Design review of a nanobody against a SnoaL-like protein

An aspartate on a loop was the most distinctive residue of this site on the target, a SnoaL-like protein from Nocardiopsaceae. The site also took in a helix with both charged and nonpolar side chains, and a hydrophobic patch on the strands. Every structure and every effect on binding described here came from a predictive model, and none was measured.

Target sequence: MNESALPAHRDPAEAARELFRRHTAALAARDLDRVVANYEEDAVIVRFDTVARGRAEIRAFFDRYLALDPEPRAAVAVNVTEDVVTYHVRLRLDGEPVDGFGTLVLRNGRFWRQTAAFVPAVIAGSGDSRRGPAH

Starting nanobody sequence: QVQLVETGGGLVQAGGSLRLSCATSGFTISRHSMGWYRQAPGKERELVASISRKGRTNYADSVKGRFTISRDNAKNTISLEMNSLKPDDTAVYYCNIMRRFGFGRENWGQGTQVTVSS

Modelled complex:
């Protein structure tokens, strides 16, 4: 898309990036129907703390996530192929900073497999919390 | 140190009501989303009600319309009003800071037993 002189043809990596963008926007809007619609009916989210199989369990997972009032802060890294998105994001969950890591595998224009984890931001920069004068 | 003390449990007939209270110390609840959890024998502890820092409430489907969570930031307490109690509500009830997907502090009180007879 950044190459305005190129002939138009479908770029699968841009389609994957657009799906991820729509997904994060649906989460920011707290639109669970749109969030779940981004997943295949047989999609699976695998986390260290739980496994969600199928749209009903995925909906329950995101309902719990949204109850923690997530506040996005930064997209540290998002790398994309035609059918894989890997991400490192920073957000607050219930006011606490965390780093979120995950990988999404696409099928048929939707998320088919996902791994994800949240890590307390103590590692990601809490050693720098002393940069502020207030402690 | 963080302490959580649950009170208000007891034996009640089906259809009855109870009000649980949670006194907290060692942290300021105004900065946290808080939850009421329950654990029946042989089952995992489950979240039944939560209240955000801003007062947004959420309830498990099994208790919607019957339970009401509230917070009093000035007294550093949270409460759970339970109406139309059913035998399936029998459990030990606990309050805590909302769990954050495998991280966060794990300081539990003794809980308070709720027993609902048929």
């Amino acid at each position: 898309m950044n190459e305005s002189a190129l002939p138009a043809h479908r770029d699968p990596a841009e389609a994957a990036r657009e799906l991820f963008r729509r997904h994060t926007a649906a989460l920011a809007a707290r639109d669970l129907d749109r969030v779940v619609a981004n997943y295949e009916e047989d999609a699976v989210i695998v986390r260290f703390d739980t496994v969600a199989r199928g749209r009903a369990e995925i909906r329950a997972f995101f309902d719990r996530y949204l109850a923690l009032d997530p506040e996005p802060r930064a997209a540290v890294a998002v790398n994309v192929t035609e059918d894989v998105v890997t991400y490192h994001v920073r957000l607050r969950l219930d006011g606490e900073p965390v780093d979120g890591f995950g990988t999404l595998v696409l099928r048929n224009g939707r998320f088919w497999r996902q791994t994800a984890a949240f890590v307390p931001a103590v590692i990601a920069g809490s050693g720098d919390s002393r940069r502020g004068p207030a402690h | 140190q963080v302490q959580l003390v649950e009170t208000g449990g007891g034996l009640v007939q089906a259809g009855g009501s109870l009000r649980l209270s949670c006194a907290t110390s060692g942290f300021t609840i105004s900065r946290h989303s808080m939850g009421w959890y329950r654990q029946a024998p042989g089952k995992e502890r489950e979240l039944v009600a939560s209240i955000s820092r801003k007062g947004r409430t959420n309830y498990a489907d099994s208790v919607k319309g019957r339970f009401t969570i509230s917070r009093d930031n000035a007294k550093n307490t949270i409460s759970l009003e339970m109406n139309s109690l059913k035998p399936d509500d029998t459990a030990v009830y606990y309050c805590n800071i909302m769990r954050r997907f495998g991280f966060g502090r794990e300081n539990w009180g003794q809980g308070t037993q709720v027993t609902v007879s048929s």

Numbering is sequential along each chain, with no antibody scheme, and residues belong to the binder unless assigned to the target. In the starting model that aspartate, target D94, hydrogen-bonded to S33 of CDR1 and formed a salt bridge with R53 of CDR2, while CDR3 lay against target L68, F118 and their neighbors. Each candidate was made from the working design, meaning the best so far.

The first candidate, F101E, replaced a CDR3 ring that lay among target R47, F61, R64, Y65, L68 and F118. It was predicted to underperform the starting design in binding. The model gave no reliable pose, though in this arrangement a carboxylate may have been a poor replacement for a ring with so many nonpolar neighbors.

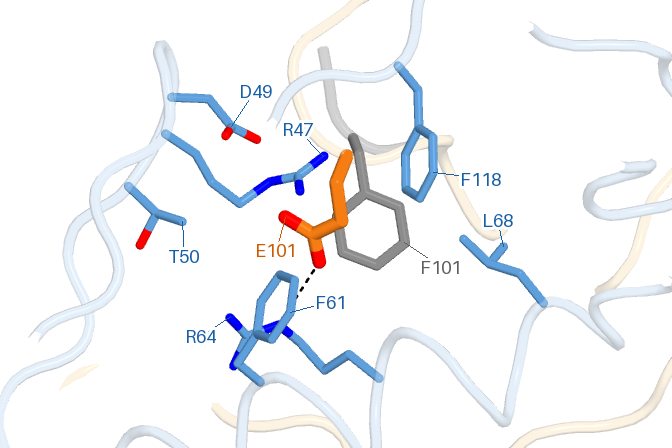
F101E near target R47, F61, R64, L68 and F118, with the old side chain gray, the new one orange and target residues blue. Only one of the repeated predictions is pictured each time, with dashes for its possible hydrogen bonds; the text goes by what most predictions agree on, which may be fewer bonds.

S52T + R53S changed CDR2, where S52 had no consistent contact and R53 paired with target D94. The result was a looser predicted binder than the working design. It could not be placed with confidence, so the contacts offered no explanation, and neither substitution could be blamed alone.

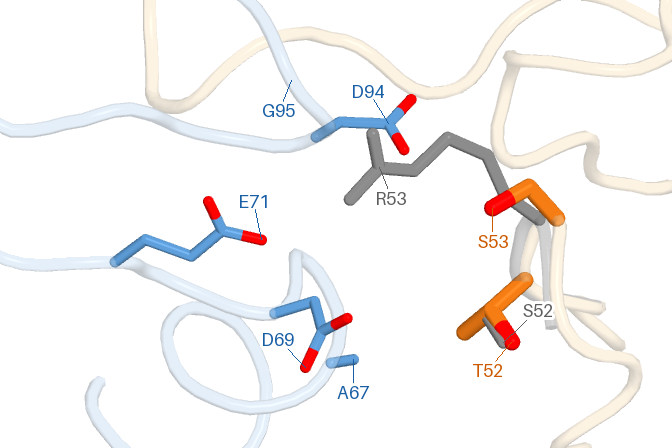
S52T + R53S laid onto the earlier pose, near target D69, E71 and D94.

N58R + M98I altered two residues facing the target helix: N58 of CDR2 rested on target A67, and M98 of CDR3 on target L68. The modelled complex appeared more stable, and this became the working design. R58 formed a salt bridge with target D63 and lay along target L66 and A67, while I98 stayed on target L68. Elsewhere, K54 paired with target E71, R100 reached target L93, and R53 traded its salt bridge for a bond to the backbone of target D94. Arginine's long stem and charged tip plausibly suited this partly nonpolar, partly acidic helix, though I98 may have contributed.

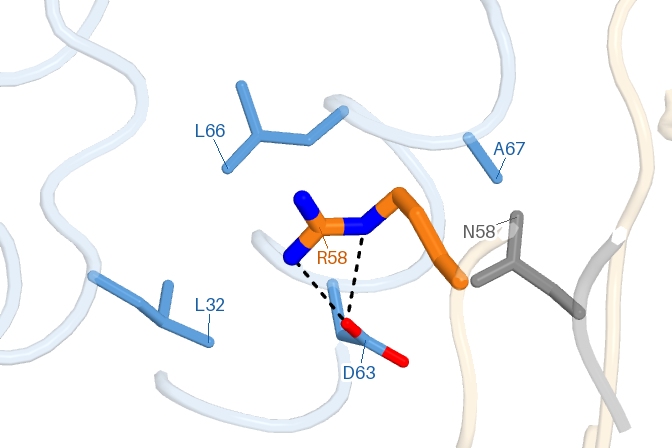
N58R beside target D63, L66 and A67.

S52L + R56Y replaced CDR2 residues around target D69. S52 leaned on it, and R56 formed a salt bridge with it despite lying against the like-charged target R30. Set against the working design, predicted binding was far inferior. No dependable pose emerged; the lost charge pair, crowding by leucine, or both could have been responsible.

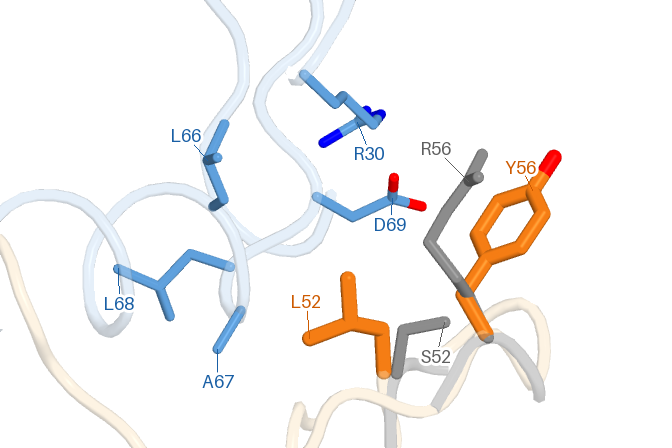
S52L + R56Y laid onto the earlier pose, near target R30, A67 and D69.

S52T + G102S enlarged the serine beside target D69 and a CDR3 glycine whose backbone hydrogen-bonded to target D49. This candidate outperformed the working design in predicted binding, and both substitutions were kept. The pose shifted, leaving T52 only grazing target A67, D69 and D94, and S102 grazing target F48 and D49. R53 regained its salt bridge with target D94, K54 lost its pairing, and F101 left target R47 and F61 and met target V98. Since the new side chains touched so little, the gain probably came from the repositioning.

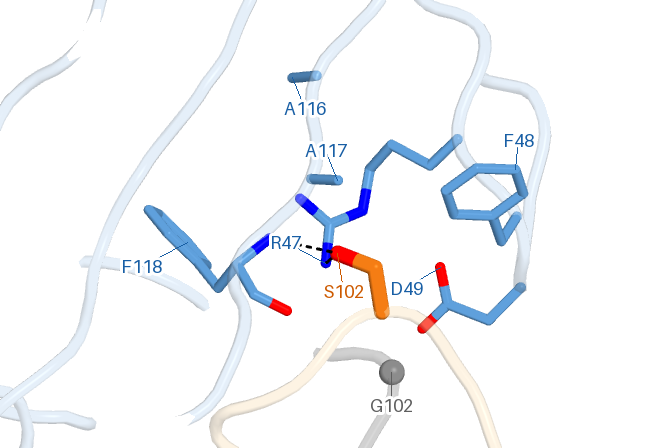
G102S among target R47, F48, D49 and F118.

T52R + R100F replaced that lightly engaged threonine and a CDR3 arginine lying across target L68, L93 and E96. The outcome was a much looser binder in the prediction, with no trustworthy pose. Arginine may have been too bulky at 52, or phenylalanine unsuited to the acidic surroundings of 100.

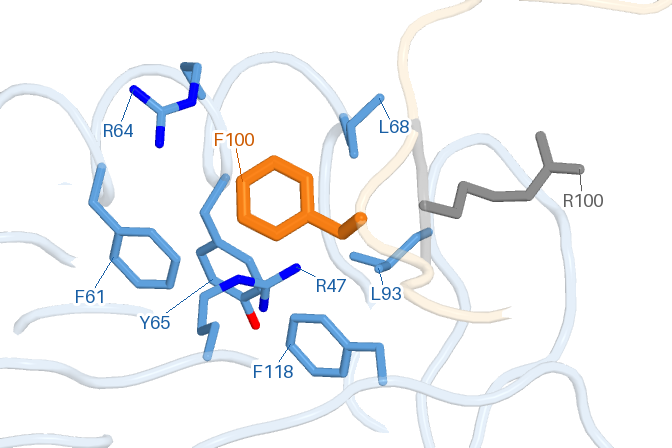
R100F with target R64, Y65, L68, L93 and F118.

R53A + R58T removed two CDR2 arginines. R53 had salt bridges to target D94 and E96, while R58 paired with target D63 and covered target L66 and A67. The computed complex appeared far less stable than the working design. Its pose was uncertain, and although shedding so much positive charge beside acidic residues might have hurt, neither arginine was shown to be necessary.

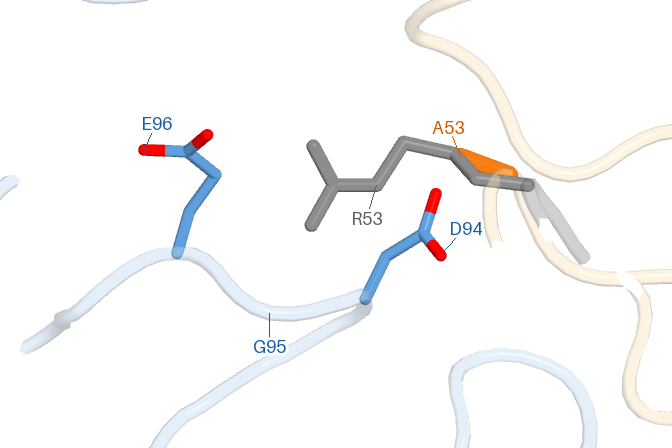
R53A beside target D94, G95 and E96.

I98V trimmed one carbon from the CDR3 side chain resting on target L68. Compared with the working design, its modelled binding was far inferior, and it found no convincing placement. Methionine and isoleucine had both reached that leucine, so valine was possibly too short to maintain the hydrophobic contact.

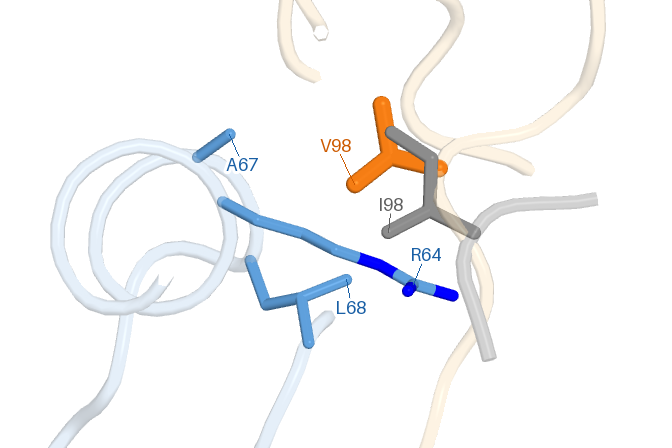
I98V facing target R64, A67 and L68.

T52H + R56Y put rings in place of T52, which skimmed target A67, D69 and D94, and R56, the salt-bridge partner of target D69. The candidate was predicted to underperform the working design by a wide margin. Its contacts could not be read reliably. As with S52L + R56Y, added bulk at 52 was confounded with lost charge at 56.

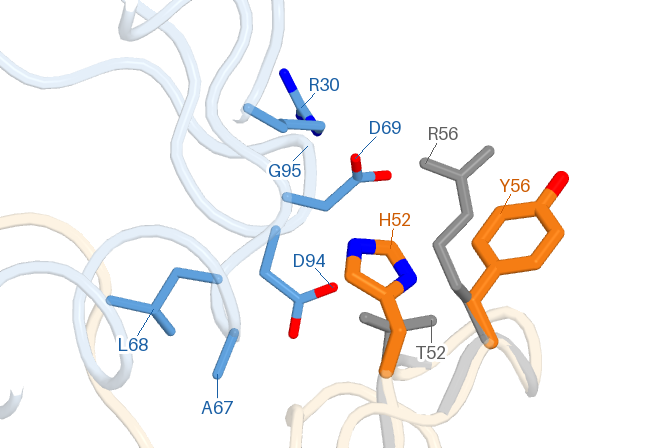
T52H + R56Y laid onto the earlier pose, near target R30, D69 and D94.

R53S, on its own, shortened the arginine that hydrogen-bonded to target D94 and formed salt bridges with target D94 and E96. It gave a much tighter predicted binder and became the working design. S53 bonded to target D94 through both backbone and hydroxyl. R100 left target L68, formed a salt bridge with target D94, and bonded to the backbone of target L93 and D94. The small serine apparently made room for CDR3 to engage this loop. The same substitution had lost earlier alongside S52T, which suggested that its value depended on the changes since made at 58, 98 or 102.

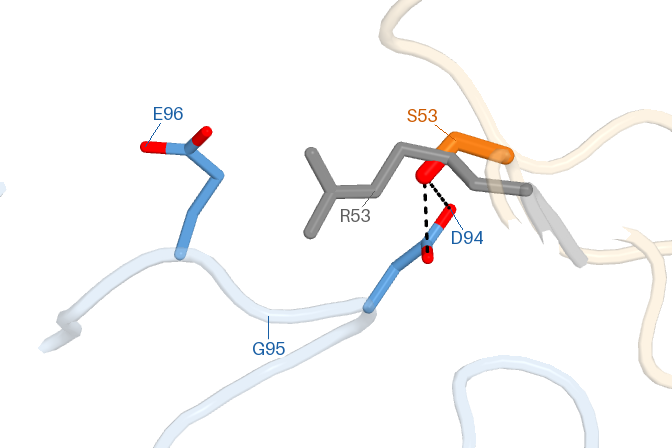
R53S beside target D94, G95 and E96.

S50T added a methyl group to a CDR2 serine that just brushed target A67. The predicted complex appeared far less stable than the working design. T50 sat more closely on target A67, but R100 lost its bond to the backbone of target D94, and S102 lost contacts it had by then developed with target R47 and A117. The extra bulk may have nudged the binder out of position.

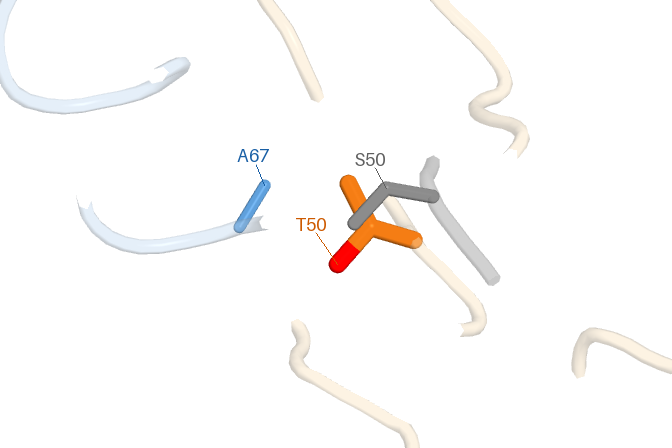
S50T next to target A67.

R100H + S102K changed CDR3, where R100 held the target loop at D94 and S102 hydrogen-bonded to target R47 and the backbone of target D49 and F118. Against the working design, computed binding proved far inferior. H100 lay on target L93, V98 and F118, with a backbone bond to target R47, and K102 merely rested on target D49. Losing the polar networks at both positions was the likely cost, in unknown proportions.

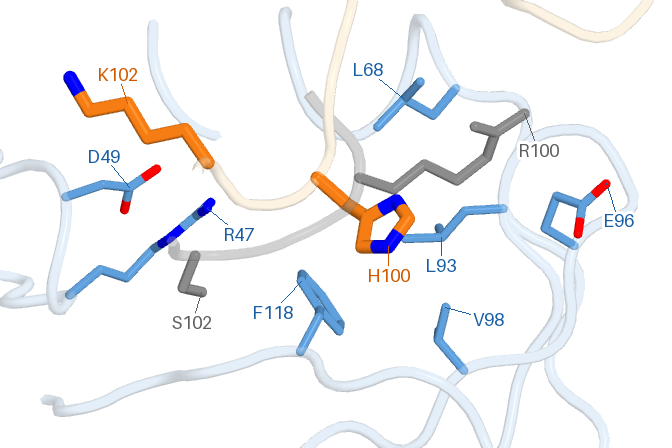
R100H + S102K among target R47, D49, L93, V98 and F118.

S50N + F103L replaced the serine near target A67 and a CDR3 ring touching target F48 and V119. In the model it greatly underperformed the working design in binding. N50 gained a hydrogen bond to the backbone of target A67, L103 kept only target F48, and R100 gave up its polar links to target L93 and D94. As with S50T, a closer contact at 50 may have disturbed R100, although the smaller residue at 103 could also have mattered.

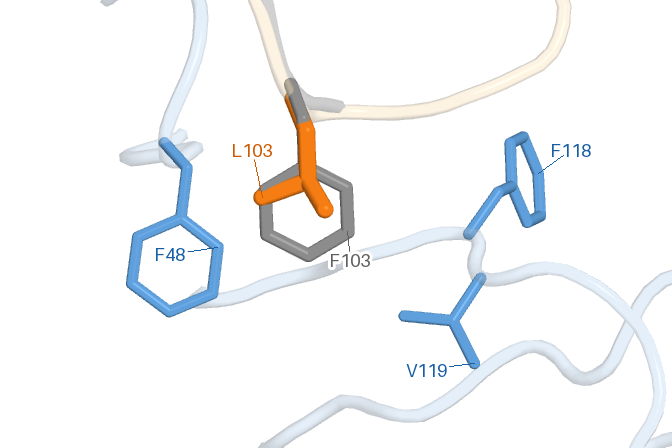
F103L near target F48, F118 and V119.

R58N + F101Y reverted the arginine paired with target D63 and added a hydroxyl to the ring now lying on target V98, F118, V119 and P120. The candidate was predicted to be about as tight a binder as the working design, which was retained. N58 made no lasting contact, while Y101 covered the same patch as before. Either the salt bridge was dispensable by this stage or tyrosine offset its loss.

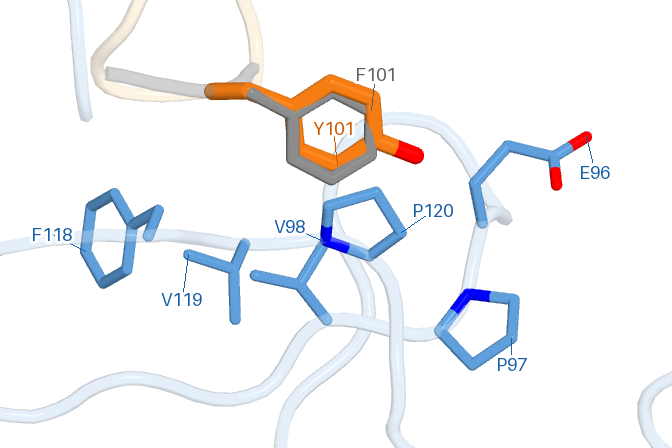
F101Y with target V98, F118, V119 and P120.

S53R + R99D restored arginine where serine bonded to target D94, and reversed the charge of a CDR3 residue that scarcely reached target L68. The modelled complex appeared less stable than the working design. R53 recovered its salt bridges with target D94 and E96, but R100 lost its polar hold on that loop, and D99 made only glancing contact. This fitted the idea that the two arginines competed for one aspartate, though R99D may have shared the blame.

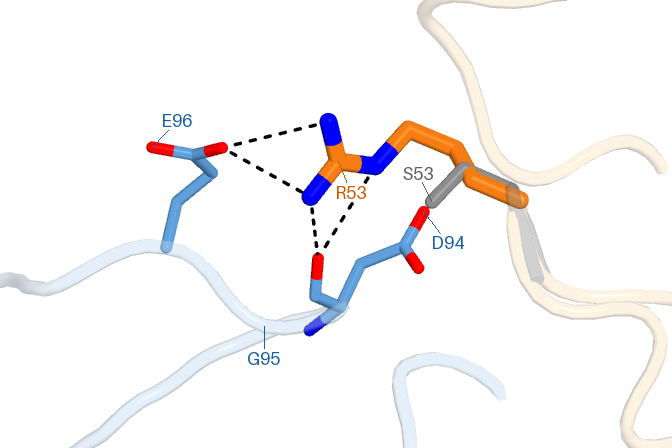
S53R beside target D94, G95 and E96.

S50A + G104S altered two marginal contacts, S50 with target A67 and G104 of CDR3 with target D49. Set against the working design, its predicted binding was inferior. The new residues touched the same partners just as lightly, yet R100 lost its bond to the backbone of target D94 and F103 left target V119. The local contacts did not explain those shifts.

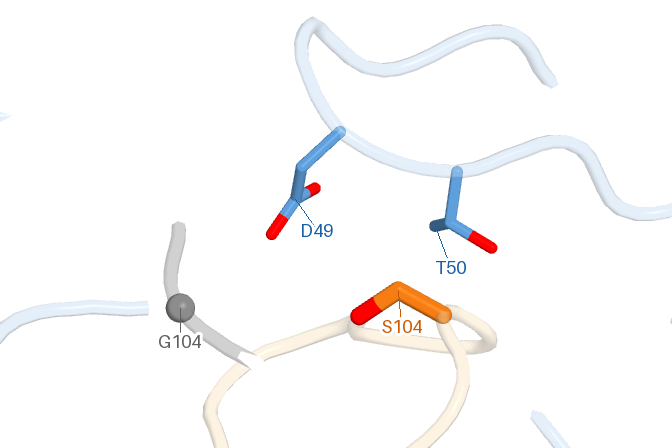
G104S near target D49 and T50, with the old binder laid onto the new pose.

F101D put a short acid in place of the ring covering target V98, F118, V119 and P120. It roughly matched the working design in predicted binding and was not adopted. D101 only skirted target R47 and D49, while R100 gave up its bonds to the loop backbone, moved onto target V98 and F118, and bonded through its own backbone to target R47. That rearrangement may have compensated for the ring, a recovery perhaps unavailable to F101E in the starting design.

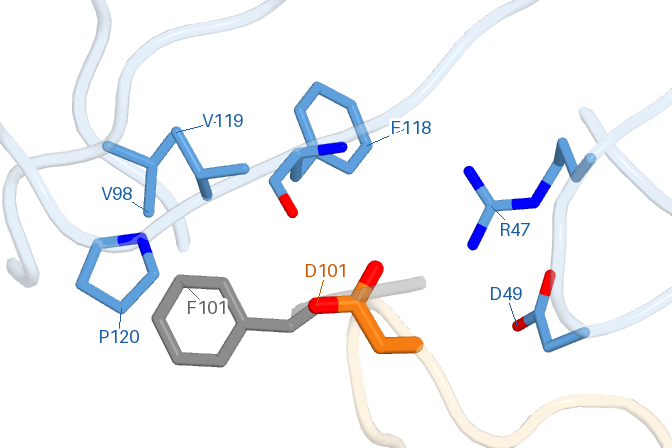
F101D among target R47, D49, V98, F118 and P120.

The best design overall carried S52T + R53S + N58R + M98I + G102S. It was predicted to bind far better than the start, and its interface was modelled with confidence.

Final sequence: QVQLVETGGGLVQAGGSLRLSCATSGFTISRHSMGWYRQAPGKERELVASITSKGRTRYADSVKGRFTISRDNAKNTISLEMNSLKPDDTAVYYCNIIRRFSFGRENWGQGTQVTVSS

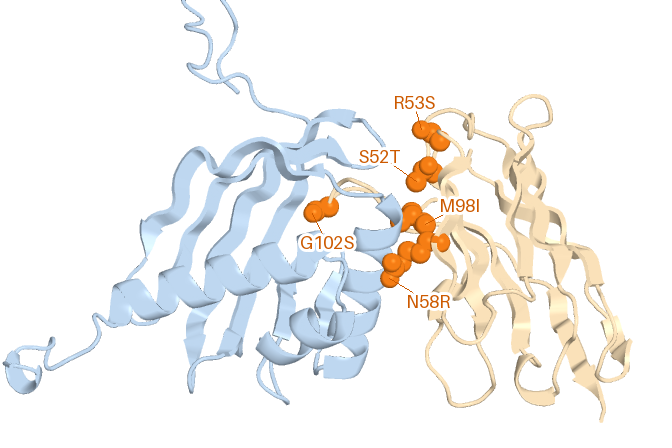
The whole final complex, with the target pale blue, the binder pale orange and side chains that differ from the start as orange spheres.

The predictions favored a binder organized around target D94, with small hydrogen-bonding residues at 33 and 53 and an arginine reaching in from 100. Serine at 53 was the only gain isolated to one substitution, and it appeared only after other changes. Along the target helix they favored serine at 50 and a hydrophobic residue larger than valine at 98. With less direct support, they favored a compact residue at 52, arginine at 56 for target D69, serine at 102 for the backbone of target D49 and F118, and phenylalanine at 103. Arginine at 58 and a ring at 101 suited their surroundings but looked replaceable in the final design. The changes to avoid were added bulk at 50, probably large residues at 52, and anything that drew R100 off the loop without compensation, even when it added a salt bridge or hydrogen bond of its own.